# Substitutions in a minibinder designed against the protease Prp

The starting design was a 63-residue minibinder, modelled with two helices and their connecting loop lying against a largely helical surface of its target, the ribosomal processing cysteine protease Prp from Clostridiaceae.

Target sequence: MLEARFLRRSGKLISFTFEGHADYGRYGEDIVCAAATAQCMMIYNGIDEILKIPNRLDMRQDGGYFSMSIDKASDAEKEKAQVLLETLRLGMKAIETQYKDHIKIIEEEV

Starting design: MSAKEEAHELIRELNRRAIEIVASMGEDPPFGIKLSPEGLREVIEILEKSEEEFEEYIDELFS

This is the structural model for those sequences.
Amino acid sequence: MLEARFLRRSGKLISFTFEGHADYGRYGEDIVCAAATAQCMMIYNGIDEILKIPNRLDMRQDGGYFSMSIDKASDAEKEKAQVLLETLRLGMKAIETQYKDHIKIIEEEV
Amino acid sequence: MSAKEEAHELIRELNRRAIEIVASMGEDPPFGIKLSPEGLREVIEILEKSEEEFEEYIDELFS
């Protein structure tokens, strides 16, 4: 089961973490892992390279773990990131709807 | 350009880059993710369908 965890503080998304214990070789999980990883990377690229918002990134090269946080960014920078972070959440929810047995989306307020 | 148009352009550009990364996975997978040709098509369809949902979200956000 793959997991995408989104953290909010004061109503704003500040972090996402994609991780999983994929049953390697299962067709549906390879597809979900590839789609979700691609979305995570491109949203991170938008936050880091295009919007230039301070962030922390932790990821494994095998694609089994991808975590980013903007908890130390200014309030203005956090607000600017919301369109990208909400977009990622919607993308992950769409994948979850189509592949319910393969991925779970978790949202938490901290 | 309006904030709404900027958001649409940003999301389309990022999604296009994601599709290009996935399309390259059949030749030299950068994450060790191995996909059959059918798997690659399915992932690309997922990303293309997601873009439609993203654009609806942006339209609603700025409505």

On binder helix 1, L10, I11, L14 and A18 covered a patch formed by target A38, M42, G46, I50, L84 and T87. The binder's loop residues F31, I33 and L35 followed the target from D30 to T37. Binder helix 2 ran from target I31 and Y99, met by E42, V43 and I46, to target E86 through G91, met by F54 and Y57.

All structures and effects below came from a model's prediction of the interface, not from measurement. Each mutant was made from, and compared with, the best design so far, called the incumbent. All substitutions were in the binder.

## 1. L61R

With L61R, the modelled interaction became much stronger. The leucine, near the end of helix 2, had only grazed target V83. Arginine rested against V83 and formed a salt bridge with target E79, probably suiting this spot because it combines a nonpolar stem with a positive tip. The mutant became the incumbent.

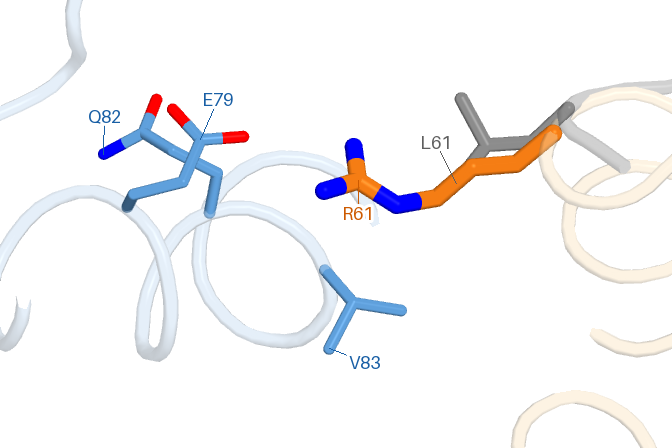
Binder L61R, with the old side chain in gray, the new one in orange, and target E79, Q82 and V83 in blue. In every panel, a dashed line is a polar contact in that particular model; the text goes by what most predictions agree on, which may be fewer bonds.

## 2. L14Y and Y57K

The mutant carrying L14Y and Y57K was predicted to bind far more weakly and was discarded. Binder L14 had lain against target M42, N45 and G46, and binder Y57 against target E86 and L90. The mutant could not be placed reliably. Tyrosine may have crowded helix 1, or lysine may have covered too little nonpolar surface on helix 2, but their effects could not be separated.

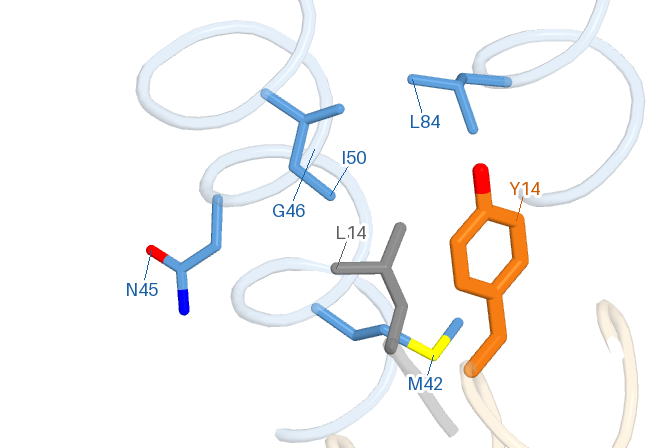
Binder L14Y with target M42, N45, G46, I50 and L84.

## 3. Y57F

Y57F left predicted binding about the same and was not kept. Phenylalanine lay against target E86 and L90 just as tyrosine had, suggesting that the ring supplied the contact and the hydroxyl added little.

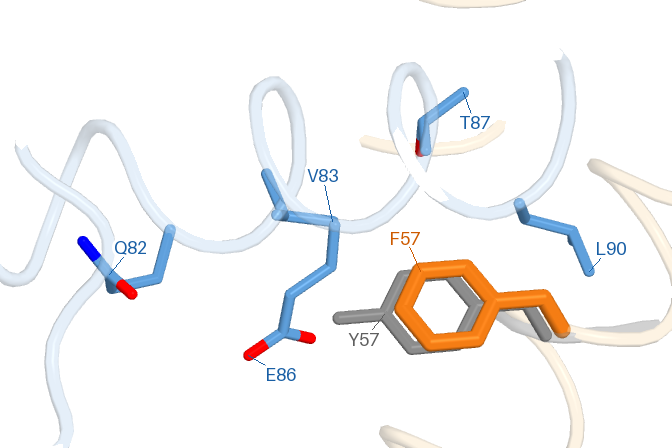
Binder Y57F with target Q82, V83, E86, T87 and L90.

## 4. F31K

The modelled interaction was essentially unchanged by F31K, and the incumbent stood. The loop phenylalanine had contacted target T37, M41, M59, Q61 and G63, whereas lysine only brushed target D62. Binder L35 gained contact with target I31. Either the ring contributed less than its contacts implied, or the loop compensated for its loss.

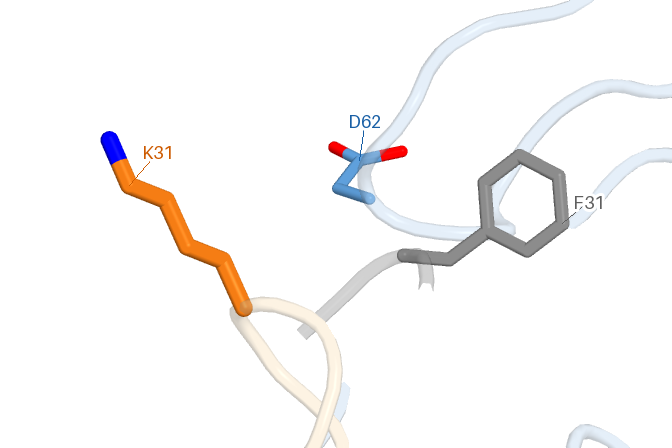
Binder F31K near target D62, with the old binder superimposed on the new pose.

## 5. E53Q

E53Q made no appreciable difference to predicted affinity and was set aside. This helix 2 glutamate had made glancing contact with target A94, and glutamine lightly touched target L90 and A94. The charge appeared to matter little at so peripheral a position.

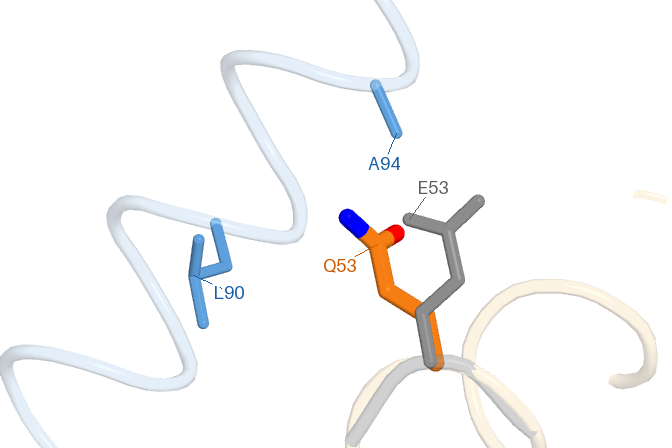
Binder E53Q with target L90 and A94.

## 6. V43Y and F54L

Together, V43Y and F54L made the modelled interaction much weaker, and neither was retained. On helix 2, binder V43 had nestled among target I31, A34 and A35, while binder F54 had covered target M42, T87 and G91. No dependable pose emerged for the mutant. Tyrosine might have been too large for the first site, or leucine too small for the second, and either could have caused the loss.

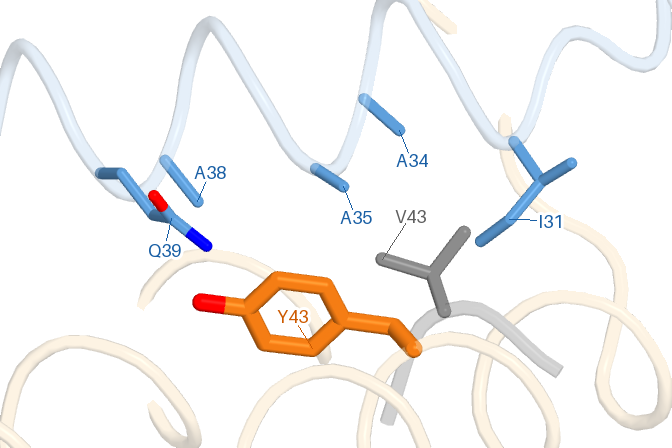
Binder V43Y with target I31, A34, A35, A38 and Q39.

## 7. V43A

The V43A mutant was predicted to bind about as tightly as the incumbent, which remained. Where valine had fitted against target I31, A34 and A35, alanine only just reached I31 and A35. Binder L35, I46 and L47 gained contacts with target I31, I95 and A35, respectively, which may have offset the smaller side chain.

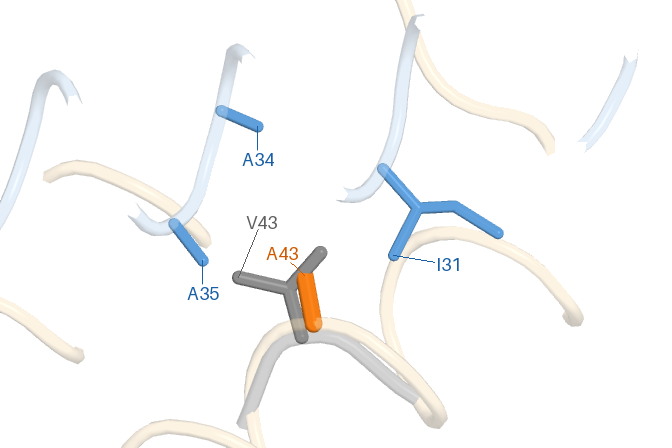
Binder V43A with target I31, A34 and A35.

## 8. F31W

Predicted binding held steady with F31W, which was not adopted. Tryptophan kept the contacts with target T37 and M41 and added A34, but gave up target M59, Q61 and G63. Binder I46 and L47 also picked up target I95 and A38, respectively. As neither lysine nor a larger ring changed the outcome, this loop position seemed permissive.

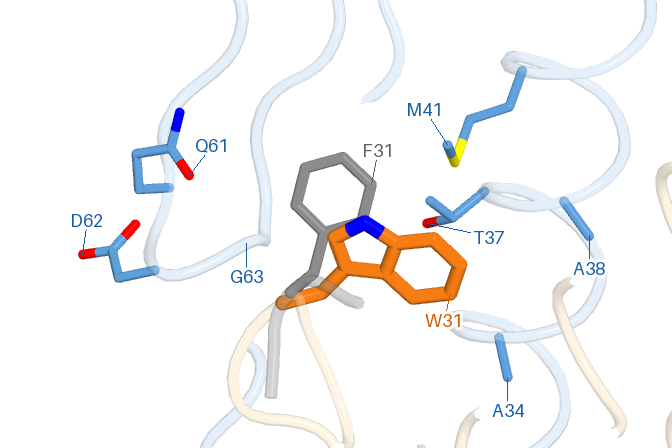
Binder F31W with target A34, T37, A38, M41 and Q61 through G63.

## 9. N15H and S50N

The combination of N15H and S50N strengthened the modelled interaction. On helix 2, serine had hydrogen-bonded to target Q39. Asparagine kept that bond and added one to the backbone of target G91, plausibly because its longer amide could span both partners. On helix 1, histidine touched target M42 more lightly than binder N15 had.

Elsewhere, binder I21, M25 and F54 gained contacts with target A38, T37 and L90, respectively, while binder A18 left target A38 and binder E42 lost its hydrogen bond to target Y27. The new backbone bond was an attractive explanation, but neither substitution was tested alone. Both joined L61R in the new incumbent.

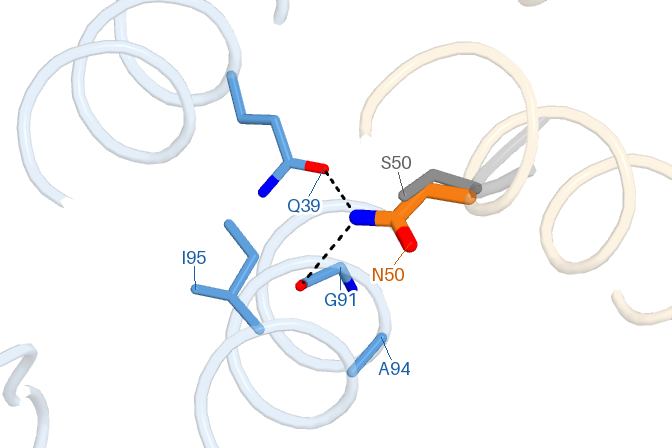
Binder S50N with target Q39, G91, A94 and I95.

## 10. Y57F

On the new incumbent, Y57F again had little effect on predicted affinity and was not carried forward. The ring still met target E86 and L90, consistent with a dispensable hydroxyl. Binder M25 lost contact with target T37 at no evident cost.

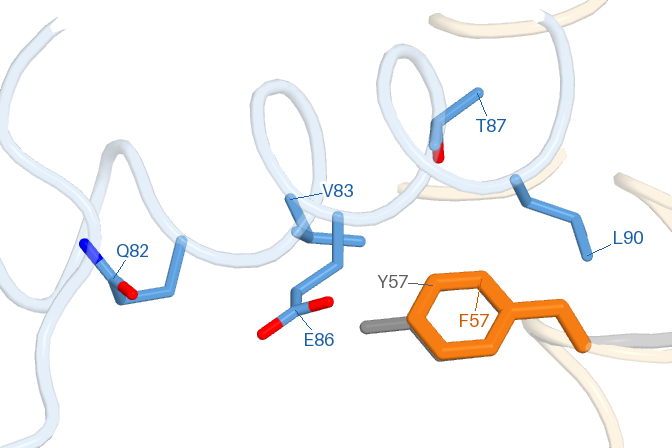
Binder Y57F beside target Q82, V83, E86, T87 and L90.

## 11. V43A and N50D

Pairing V43A with N50D gave much weaker predicted binding, and the incumbent was retained. Alanine only skimmed target I31, A34 and A35, where valine had sat closely. Aspartate kept the hydrogen bond to target Q39 and still touched G91, but no longer bonded to its backbone. Among other shifts, binder E42 lost its hydrogen bond to target Y99.

Unlike asparagine, a charged aspartate side chain cannot donate a hydrogen bond to a backbone carbonyl, and it is costly to bury. That could have explained much of the loss, although this mutant alone could not divide the effect between the substitutions.

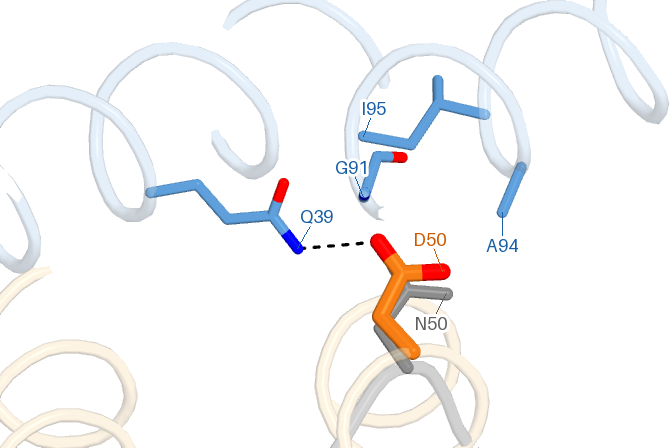
Binder N50D with target Q39, G91, A94 and I95.

## 12. G39E

G39E greatly weakened the modelled interaction and was rejected. The helix 2 glycine had made only faint contact with target I31. Glutamate lay more fully against I31 but brought its negative charge close to target D30. Repulsion was the likeliest cause, though the loss of glycine's small size or backbone freedom may have contributed.

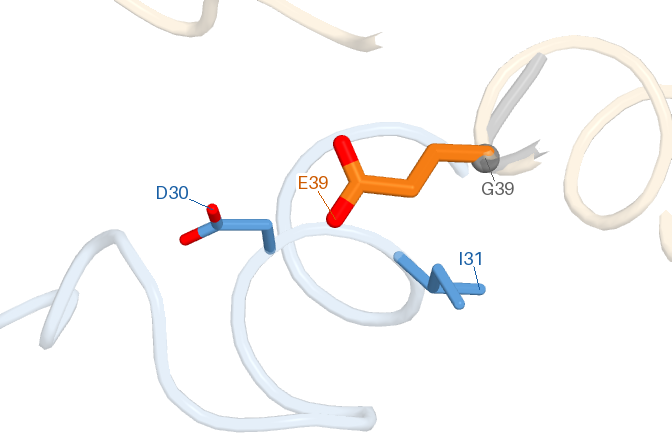
Binder G39E with target D30 and I31.

## 13. V43A

Made alone on this incumbent, V43A gave a mutant predicted to bind more weakly, and it was dropped. Alanine held on to target I31 but lost A34 and A35. New contacts from binder A18 to target A38 and from binder L47 to target A35 apparently did not compensate.

The same substitution had been neutral in mutant 7, so its cost seemed to depend on the surrounding sequence. The loss was also smaller than in mutant 11, implying that N50D had done additional harm there.

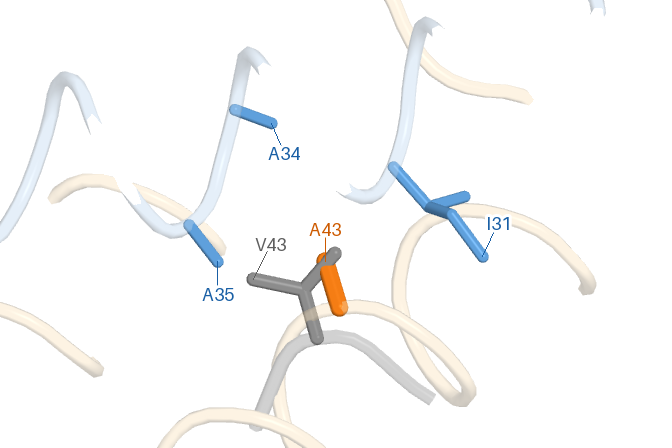
Binder V43A beside target I31, A34 and A35.

## 14. F31L

With F31L, the modelled interaction stayed about as strong, and the incumbent was unchanged. Phenylalanine was by now only loosely associated with target M41 and Q61 through G63. Leucine made similarly light contacts, extending to target T37 and R60. The hydrogen bond between binder E42 and target Y99 disappeared without apparent penalty.

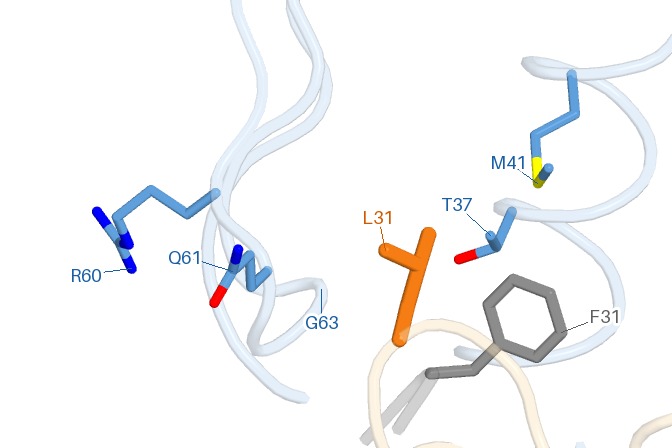
Binder F31L with target T37, M41, R60, Q61 and G63.

## 15. L35V

L35V was about neutral for predicted binding and was not kept. The loop leucine had rested against target D30 and A34, which the shorter valine scarcely reached. A close fit here therefore appeared to contribute little.

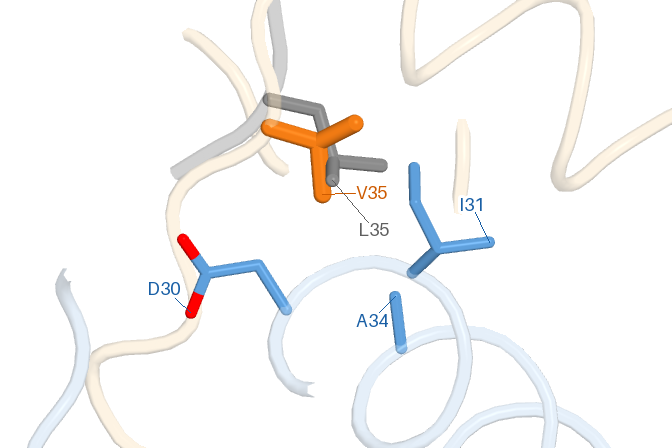
Binder L35V with target D30, I31 and A34.

## 16. R61P

The R61P mutant was predicted to bind far more weakly, so arginine stayed. It had provided the salt bridge to target E79 and the contact with V83, and with proline the binder's placement became uncertain. Proline has neither a charge nor a backbone amide hydrogen. Because the starting design had adopted a pose with uncharged leucine here, disruption of helix 2 probably compounded the loss of the salt bridge.

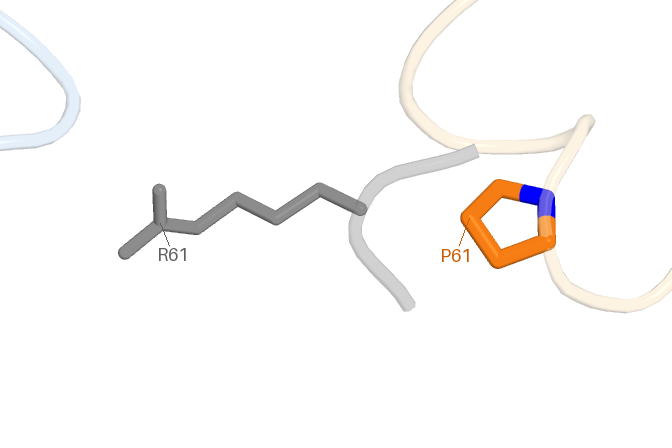
Binder R61P, with the old binder superimposed on the new pose.

## 17. E42K

The charge reversal E42K left predicted affinity much as it was and was not adopted. Lysine preserved this helix 2 position's contact with target I31 but not its hydrogen bond to target Y99, while binder K34 gained contact with target Y27. As in mutant 14, that bond seemed expendable.

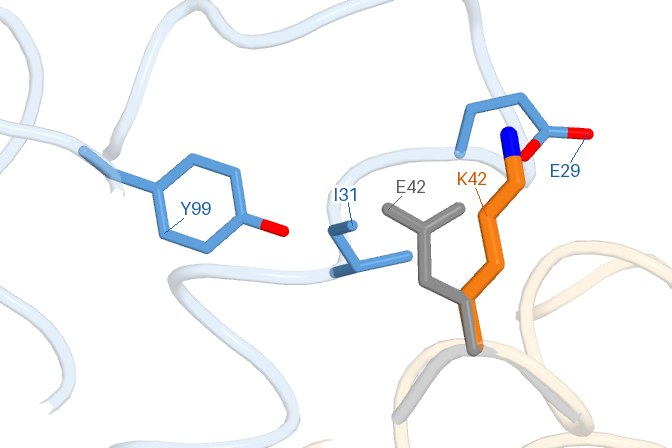
Binder E42K with target E29, I31 and Y99.

## 18. I11Y and I33W

When I11Y and I33W were introduced together, the modelled interaction became much weaker, and both were discarded. Like the isoleucines they replaced, tyrosine on helix 1 met target T87, and tryptophan in the loop met target C33, A34 and T37. Binder L10 and L14 gained target L51 and I50, respectively, while binder M25 and F54 lost target T37 and L90. These modest shifts did not explain so large a loss, though either bulky ring may have strained the fit.

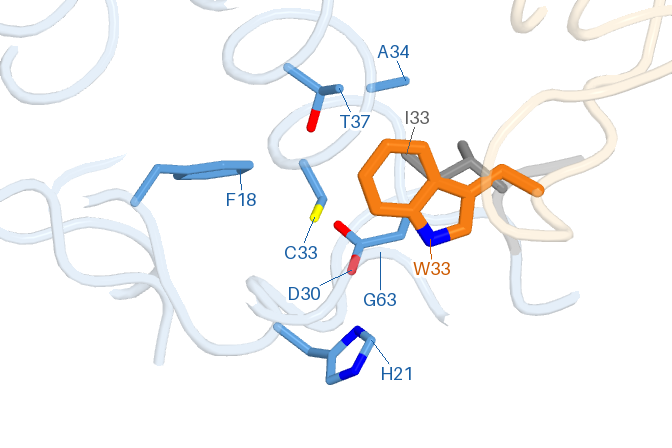
Binder I33W with target F18, H21, D30, C33, A34, T37 and G63.

## The final design

The best design was mutant 9, carrying L61R, N15H and S50N. It was predicted to bind far more tightly than the starting design, and its interface was modelled with confidence.

Final design: MSAKEEAHELIRELHRRAIEIVASMGEDPPFGIKLSPEGLREVIEILEKNEEEFEEYIDERFS

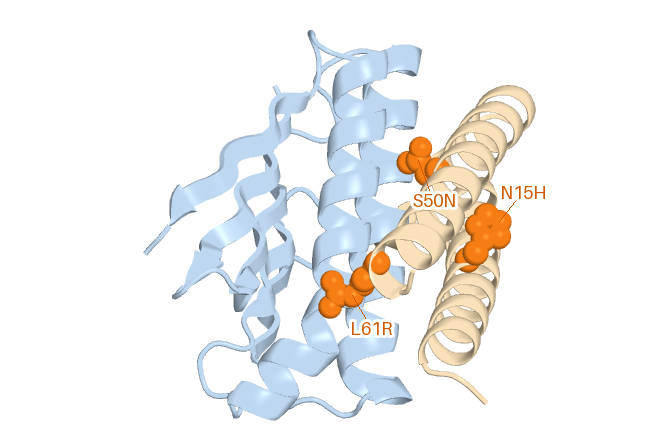
The final complex, with the target in pale blue, the binder in pale orange, and side chains that differ from the start as orange spheres.

## What the predictions favored

The predictions favored a nonpolar core supplemented by well-placed polar groups. The clearest gain came from arginine at binder position 61, beside target E79 and V83. Asparagine at position 50, linking target Q39 to the G91 backbone, also appeared favorable, although it arrived together with binder H15.

In the modelled core, binder L10, I11, L14, I33, V43, I46, F54 and Y57 supplied much of the nonpolar contact. Valine was a safer choice than alanine at binder position 43, and either tyrosine or phenylalanine served at 57. Binder positions 31, 35, 42 and 53 tolerated the substitutions tried, without gain.

The predictions disfavored a negative charge at binder position 39, near target D30, as well as proline at 61 and probably aspartate at 50. Large aromatics at binder positions 11, 14, 33 and 43 also warranted caution: each accompanied much weaker predicted binding, though always alongside a second substitution.